# Side-chain swaps in a minibinder against a tail assembly protein

The target is a tail assembly protein, or possibly one domain of it. The binding site is a mostly helical surface with hydrophobic residues in the middle, polar ones around them and a loop near the C-terminus alongside.

Target sequence: MKASEIIRTEKNSYRFKIKYSTLCDLREMGVDLMSEKGSKELQNDPTKFRLVFWKGLEAGEMRKFEKEEAFDIFDEVMEEVGPEEFAQIIPKALAIKTKPSKN

Starting binder, 85 residues: MNKKEQEEVKENMNKDYAEEKAKAEKVEKMEDEDLKDKKIEELKEAQEEFIKKQLRKAKGNAHAIFAISIVAIQYQLLIIRVANS

Here is the predicted structure of the unmutated complex.
């Protein structure tokens, strides 16, 4: 059974997805997951992971969130689901079909 | 976990990823779709094993767990790269 991009808490369900455009938006914010340097920098300051969650939530829910709203949801997810389970959701949230069509 | 242990954990995570990346890059250049499919499955298994192994070592340390998530993203991006190659 394939769990997709849905994060379930006791009272809510949140769609979470990391598309190519999500990676681009994060890069413009200084969170460059597409480069080895940016990944290593983020490893040294993982408290910025809330920014990744924020943009992933927007992509999954297909709407904008205020930063504070998204951070409140992140806190809910961390309290009820936990960082360990969330880390295991990450591979499922990166959609394979985000590849661009090329010549 | 002290600073020395944290640095060793990060070095090991990045070394493990770099080894998998190098193997995948060799396959990425080939025109053998069956070999690429096999590499994709191997990478998925490596990613799952990486996450399980590193989560055991992290022992609930939030700093370490978020770093694991970042490397897991790198594994997933590599899988997508091979799938699109």
């Amino acid at each position: 059974m394939k769990a997709s991009e849905i994060i379930r808490t006791e009272k809510n369900s949140y769609r979470f997805k990391i598309k190519y455009s999500t990676l681009c938006d994060l890069r413009e914010m200084g969170v460059d997951l597409m480069s080895e340097k940016g990944s290593k920098e983020l490893q040294n300051d993982p408290t910025k992971f809330r920014l990744v969650f924020w943009k992933g939530l927007e992509a999954g829910e297909m709407r904008k969130f205020e930063k504070e709203e998204a951070f409140d949801i992140f806190d809910e997810v961390m309290e009820e689901v936990g960082p360990e389970e969330f880390a295991q959701i990450i591979p499922k949230a990166l959609a394979i079909k985000t590849k661009p069509s090329k010549n | 976990m002290n600073k020395k242990e944290q640095e060793e954990v990060k070095e090991n995570m990045n070394k493990d990823y770099a080894e998998e990346k190098a193997k995948a890059e060799k396959v990425e250049k080939m025109e053998d779709e069956d070999l690429k499919d096999k590499k994709i499955e191997e990478l998925k298994e490596a990613q799952e094993e990486f996450i399980k192994k590193q989560l055991r070592k992290a022992k609930g340390n939030a700093h370490a767990i978020f770093a694991i998530s970042i490397v897991a993203i790198q594994y997933q991006l590599l899988i997508i790269r091979v799938a699109n190659s």

All structures and binding effects here come from computation rather than measurement.

The binder lays its helix 3 across target L33, F49 and I90. Helix 1 meets target K40, Q43 and N44, while helix 2 reaches target E84 and Q88. Every swap is made in the parent, meaning the best binder so far.

## Round 1: Q to E at position 76

Swapping Q to E at position 76 is predicted to be tolerated. On helix 3, the glutamine rests against target P91 and L94, while the similarly sized glutamate keeps only L94. The added charge brings no evident benefit, so the starting design remains the parent.

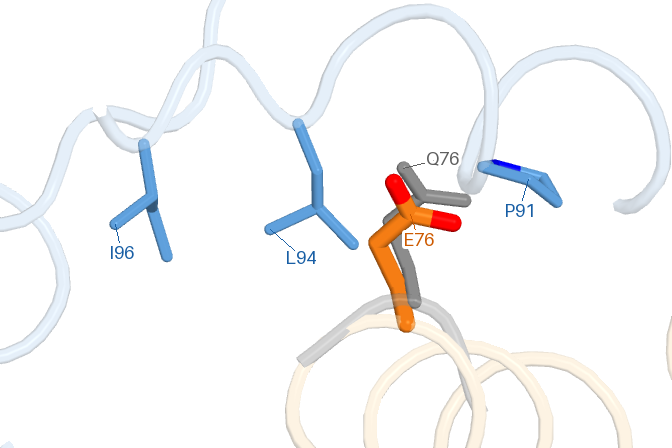
Q to E at position 76 beside target P91, L94 and I96, with the old side chain gray, the new one orange and target residues blue. Here and below, any dashes link polar atoms that lie close in one sampled model; the description keeps to bonds found in a majority of the models.

## Round 2: L to H at position 55, I to F at position 73

Predicted affinity is lower with L to H at position 55 plus I to F at position 73. On helix 2, histidine gives up leucine's packing against target E84 and Q88. The phenylalanine keeps target L33 and I90 and adds I18, L23 and L94, but neighboring binder Q74 loses its hydrogen bond to the target L33 backbone. Either swap could be responsible, and neither is kept.

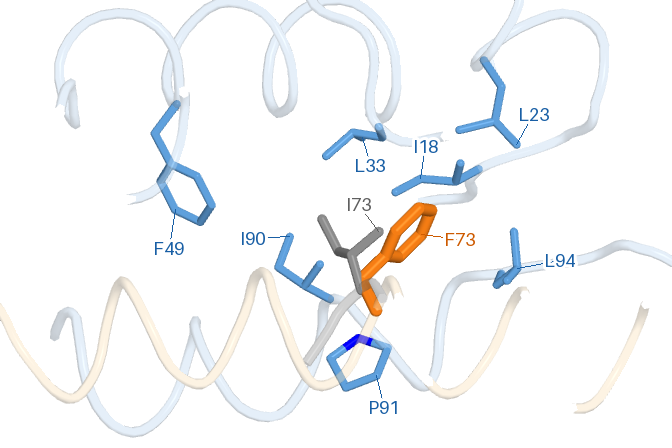
I to F at position 73 among target I18, L23, L33, I90 and L94.

## Round 3: Q to L at position 76

With Q to L at position 76, predicted affinity is about the same. Leucine holds target L94 but lets go of P91. Hydrophobic contacts appear elsewhere, including binder L77 with target L23, while binder Q74 loses its hydrogen bond to the target backbone. These changes may cancel out, and the parent stays.

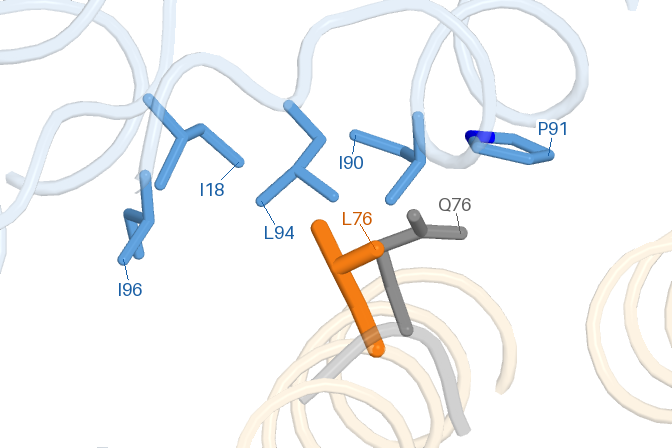
Q to L at position 76 near target P91, L94 and I96.

## Round 4: L to P at position 55

Changing L to P at position 55 is expected to hurt badly. The leucine lies against target E84 and Q88, whereas the variant cannot be placed on the target reliably. Proline lacks the backbone NH needed for helical hydrogen bonding, so it probably disturbs helix 2 as well as removing that packing.

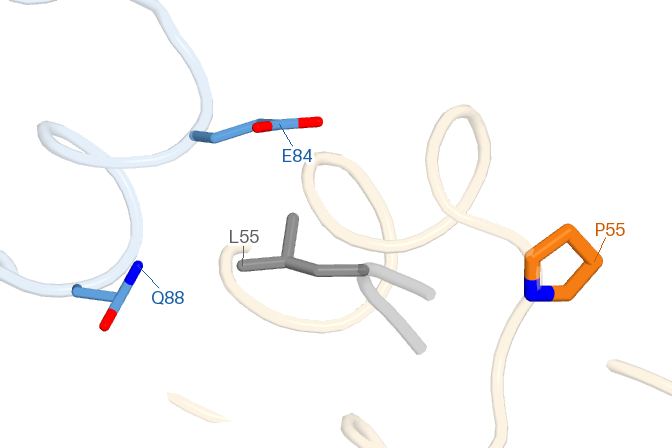
L to P at position 55, laid onto the parent's pose beside target E84 and Q88.

## Round 5: I to W at position 65, I to M at position 70

Together, I to W at position 65 and I to M at position 70 are predicted to be damaging. Tryptophan meets the same target P83 and E84 as isoleucine, so its bulk finds no new partner. Binder M70 keeps target L42 and F49 and makes a backbone hydrogen bond to S39, but no longer touches L33 or Q43. That thinner packing may matter, though the two swaps cannot be separated.

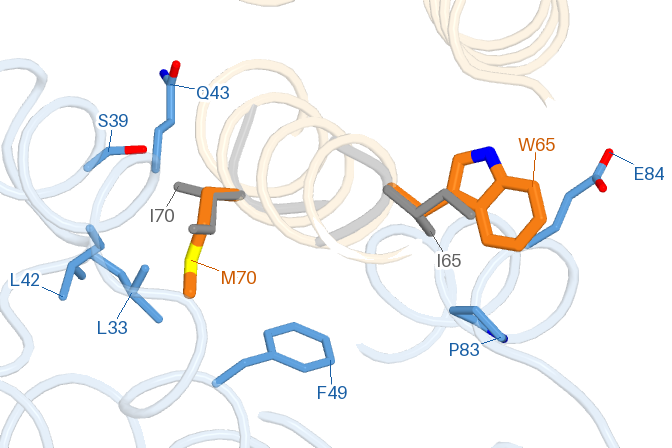
I to M at position 70 and I to W at position 65, with target S39, L42, F49, P83 and E84.

## Round 6: K to Q at position 10, I to E at position 51

Pairing K to Q at position 10 with I to E at position 51 gives much lower predicted affinity. In the parent, K10 leans on target Q43 and hydrogen-bonds to N44, while binder I51 only grazes target Q88 and P91. The variant has no dependable bound model, so contacts cannot show which swap does the harm.

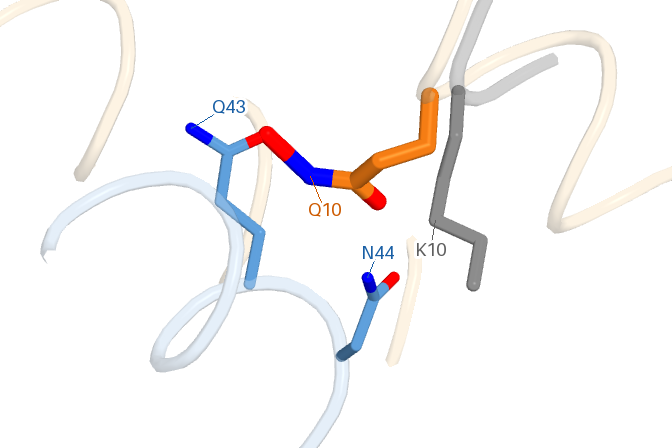
K to Q at position 10 next to target Q43 and N44.

## Round 7: S to A at position 69

The swap of S to A at position 69 is expected to help. Both side chains sit against target F49 and A87, so the gain involves no new partner. Alanine favors helices more than serine does, and it probably suits this nonpolar spot by sparing the cost of burying a hydroxyl. This variant becomes the parent.

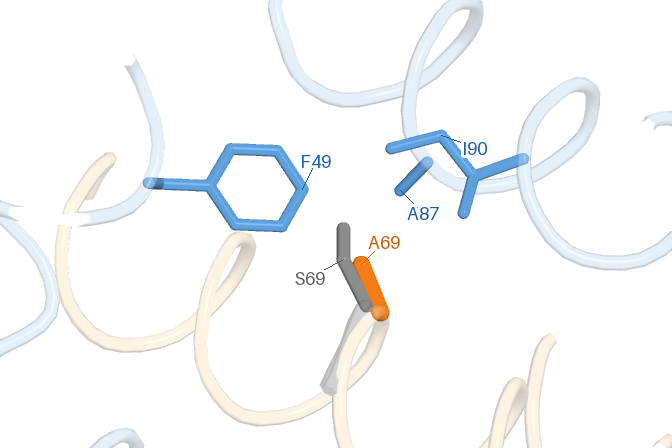
S to A at position 69 facing target F49, A87 and I90.

## Round 8: L to H at position 55

On its own, L to H at position 55 is predicted to be very damaging. Histidine only brushes target E84 and Q88, and more distant contacts go too, including binder F66 with target P46. Leucine probably fits against the aliphatic stems of E84 and Q88 in a way that a flat, polar ring cannot.

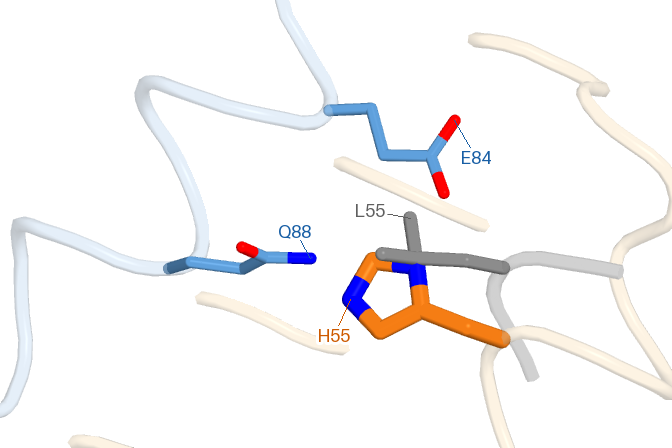
L to H at position 55 beside target E84 and Q88.

## Round 9: A to L at position 62

Predicted affinity is higher after A to L at position 62. Alanine, early in helix 3, has no lasting contact with the target, whereas leucine reaches target P83. Binder L77 also picks up target L23, although some packing is lost, including that of binder F66 against P83. Covering the nonpolar proline ring with leucine plausibly explains the gain, and L62 joins A69 in the parent.

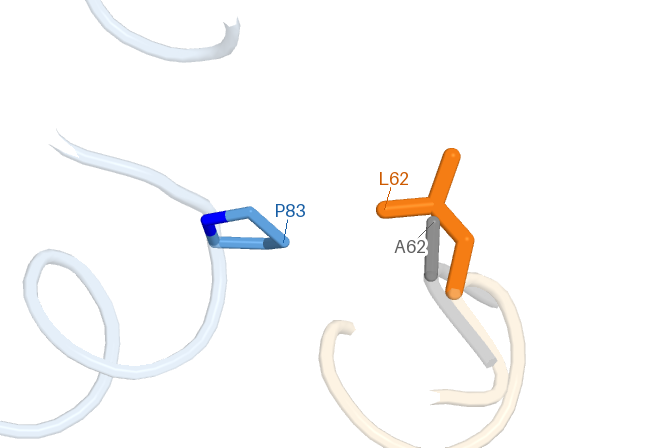
A to L at position 62 next to target P83.

## Round 10: I to L at position 65, N to Q at position 84

Combining I to L at position 65 with N to Q at position 84 is expected to hurt a great deal. Position 65 retains target P83 and E84. Binder N84 lies against target T98 and hydrogen-bonds to the K99 backbone, but glutamine loses both and merely skims target Y20. Its extra methylene may misplace the amide, which makes position 84 the likelier cause without proving it.

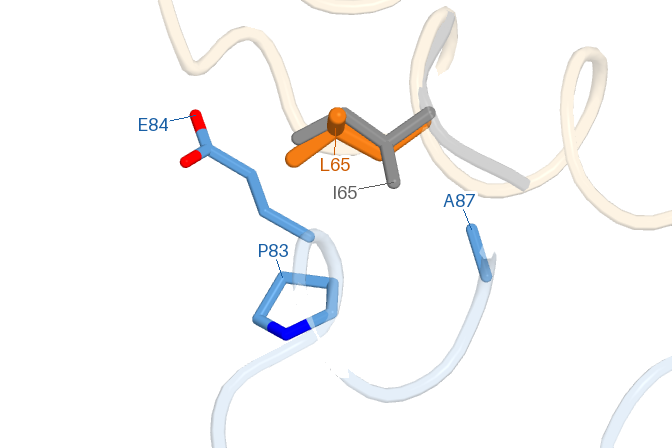
I to L at position 65 with target P83, E84 and A87.

## Round 11: L to F at position 55

For L to F at position 55, predicted affinity is far lower. Phenylalanine keeps target E84 and Q88 and even adds A87, so the contacts do not explain the drop. Taken with the histidine result, it suggests that leucine's shape matters and that hydrophobicity alone is not enough.

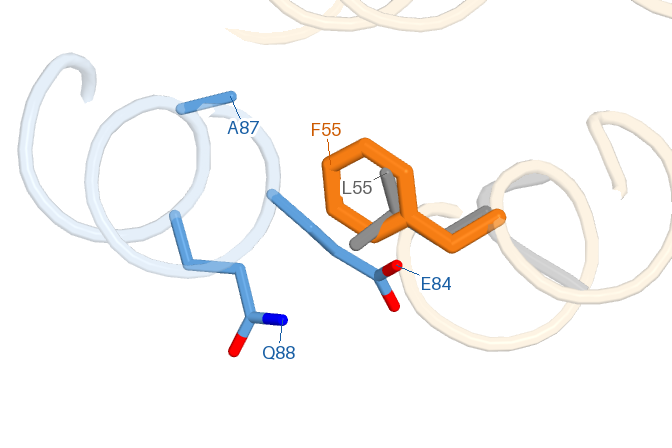
L to F at position 55 against target E84, A87 and Q88.

## Round 12: I to D at position 70

Going from I to D at position 70 is expected to make little difference. Aspartate keeps isoleucine's contacts with target S39, L42, Q43 and F49 and adds hydrogen bonds to S39 and Q43. Those bonds may just repay the cost of moving a charge out of water. The parent keeps I70.

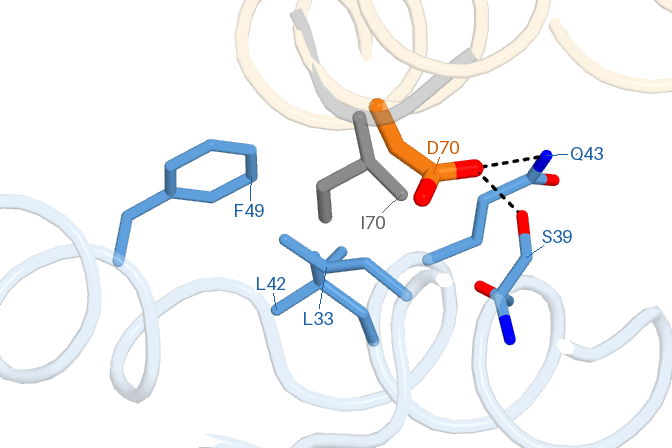
I to D at position 70 among target S39, L42, Q43 and F49.

## Round 13: K to I at position 10, Q to E at position 76

The combination of K to I at position 10 and Q to E at position 76 is predicted to be advantageous. Isoleucine gives up lysine's hydrogen bond to target N44 and hardly reaches Q43, while glutamate retains target P91 and L94. Elsewhere, binder H63 gains a hydrogen bond to the target Q43 backbone, and binder I73 reaches target L94, so the benefit may be indirect. Binder E76 alone is neutral in round 1, but on a different parent, so neither swap can take sole credit. Both are carried forward.

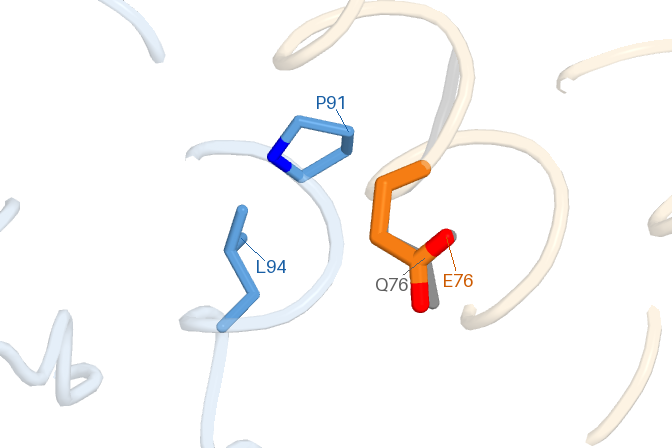
Q to E at position 76 alongside target P91 and L94.

## Round 14: K to R at position 21, I to E at position 70

Making K to R at position 21 and I to E at position 70 leaves predicted affinity roughly unchanged. On helix 1, arginine loses lysine's salt bridge to target E36. Glutamate behaves like the earlier aspartate, preserving the packing while hydrogen-bonding to target S39 and Q43. The swaps may each be neutral or may offset one another, and neither is kept.

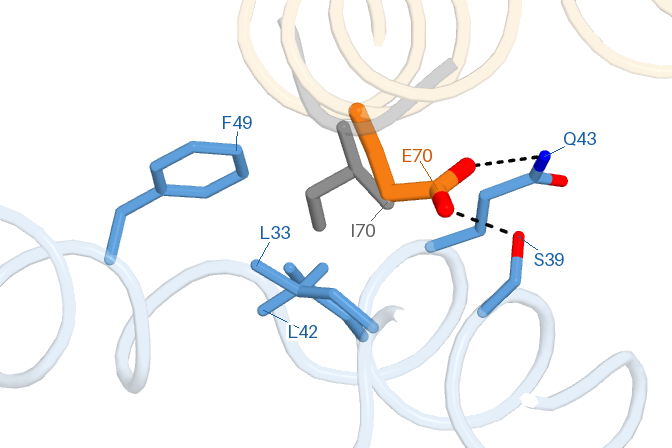
I to E at position 70 with target S39, L42, Q43 and F49.

## Round 15: E to D at position 48, F to M at position 66

Swapping E to D at position 48 along with F to M at position 66 is expected to hurt. Neither acid at position 48 engages the target consistently. Methionine keeps target P46 and F49 and adds P83, but misses the ring's contacts with target F74 and M78. Lost aromatic packing is a plausible cause, although aspartate's weaker helix preference could contribute.

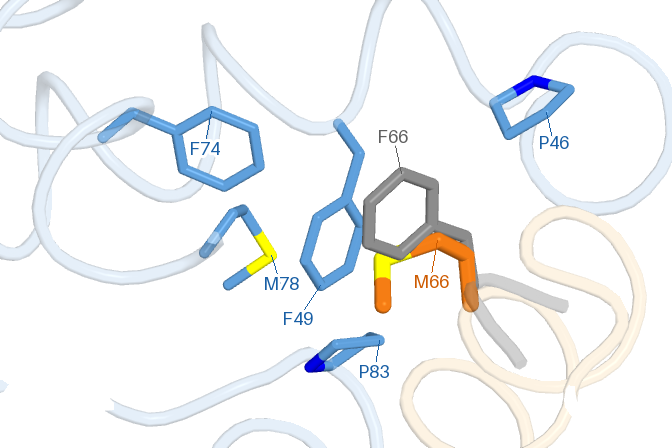
F to M at position 66 among target P46, F49, F74, M78 and P83.

## Round 16: Q to P at position 74

A change of Q to P at position 74 is predicted to be damaging. Glutamine rests on target S39, while proline makes only glancing contact with L33 and S39. A turn away, binder L77 trades target L94 for M34, consistent with proline distorting the main binding helix.

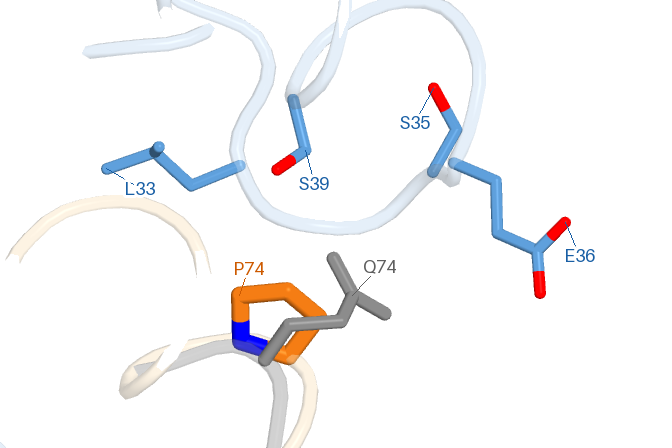
Q to P at position 74 near target L33, S35, E36 and S39.

## Round 17: K to R at position 21, E to Y at position 76

Predicted affinity is much lower with K to R at position 21 and E to Y at position 76. This time arginine preserves the salt bridge to target E36. Tyrosine leaves target P91 to lie against L94 and I96, hydrogen-bonding to their backbones, while binder E33 and D37 lose target K102 and S101, respectively. The large ring may displace the target's loop, but its effect is not isolated.

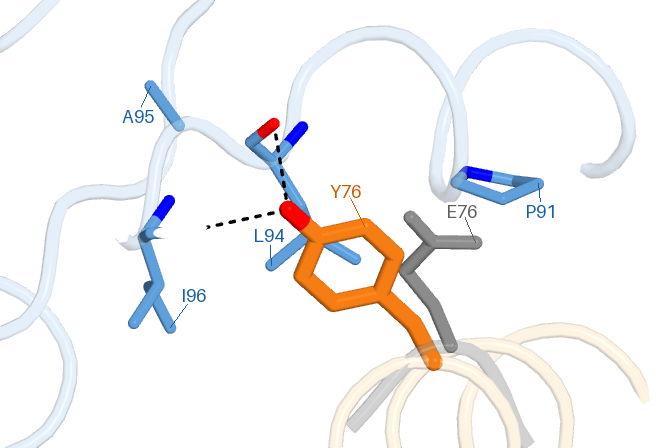
E to Y at position 76 beside target P91, L94, A95 and I96.

## Round 18: I to V at position 70

Trimming I to V at position 70 is expected to hurt. Valine touches the same target S39, L42, Q43 and F49, and changes elsewhere run both ways, so the contacts give no clear reason. It may fill the space less well without offering the hydrogen bonds that the acids make.

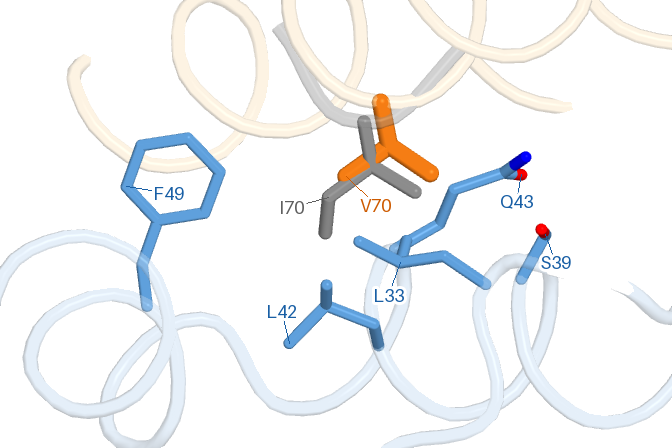
I to V at position 70 facing target S39, L42, Q43 and F49.

## Round 19: A to M at position 72, Q to P at position 74

With A to M at position 72 and Q to P at position 74, predicted affinity is lower. Methionine touches target P91 just as alanine does. Proline again loosens the contact with target S39, and binder I73 and L77 both lose target L94. Since this proline is unfavorable alone, it could account for the result, and methionine does not rescue it.

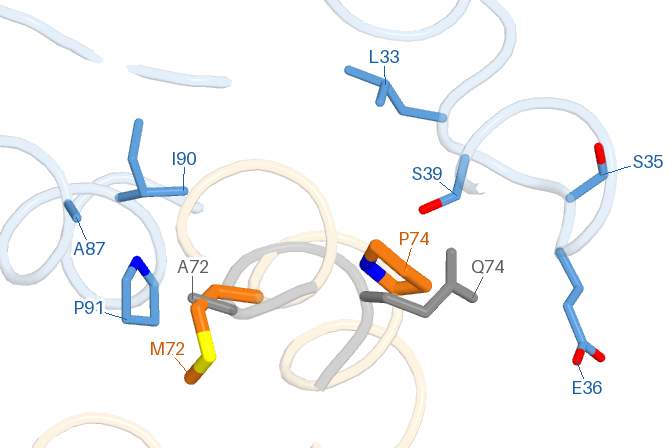
Q to P at position 74 and A to M at position 72, with target L33, S39, I90 and P91.

## The best design and what the target wants

The round 13 variant ranks best, with much higher predicted affinity than the start and a confidently modelled interface. It carries K to I at position 10, A to L at position 62, S to A at position 69 and Q to E at position 76.

Final sequence: MNKKEQEEVIENMNKDYAEEKAKAEKVEKMEDEDLKDKKIEELKEAQEEFIKKQLRKAKGNLHAIFAIAIVAIQYELLIIRVANS

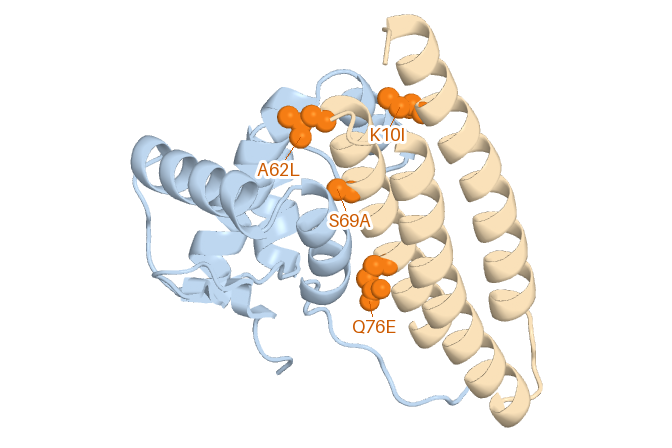
The whole final complex, with the target pale blue, the binder pale orange and side chains that differ from the start as orange spheres.

The predictions favor an unbroken helix 3 with a closely fitted, mostly nonpolar face. That means leucine at position 62 against target P83, a small alanine at position 69 against target F49 and A87, and probably an aromatic ring at position 66. Binder I65 and I73 complete that face, though their replacements appear only in paired swaps.

Around this core, the models prefer leucine at position 55 and probably asparagine at position 84, where it hydrogen-bonds to the target's loop backbone. Position 70 accepts isoleucine or an acid that can bond to target S39 and Q43. Position 76 takes glutamine, glutamate or leucine, and the best design pairs glutamate there with isoleucine at position 10.

The predictions argue against proline at position 55 or 74, histidine or phenylalanine at 55, and valine at 70. Large aromatics at positions 65, 73 and 76 are also suspect, on the weaker evidence of paired swaps. On this surface, a side chain's fit appears to count for more than how many target residues it reaches.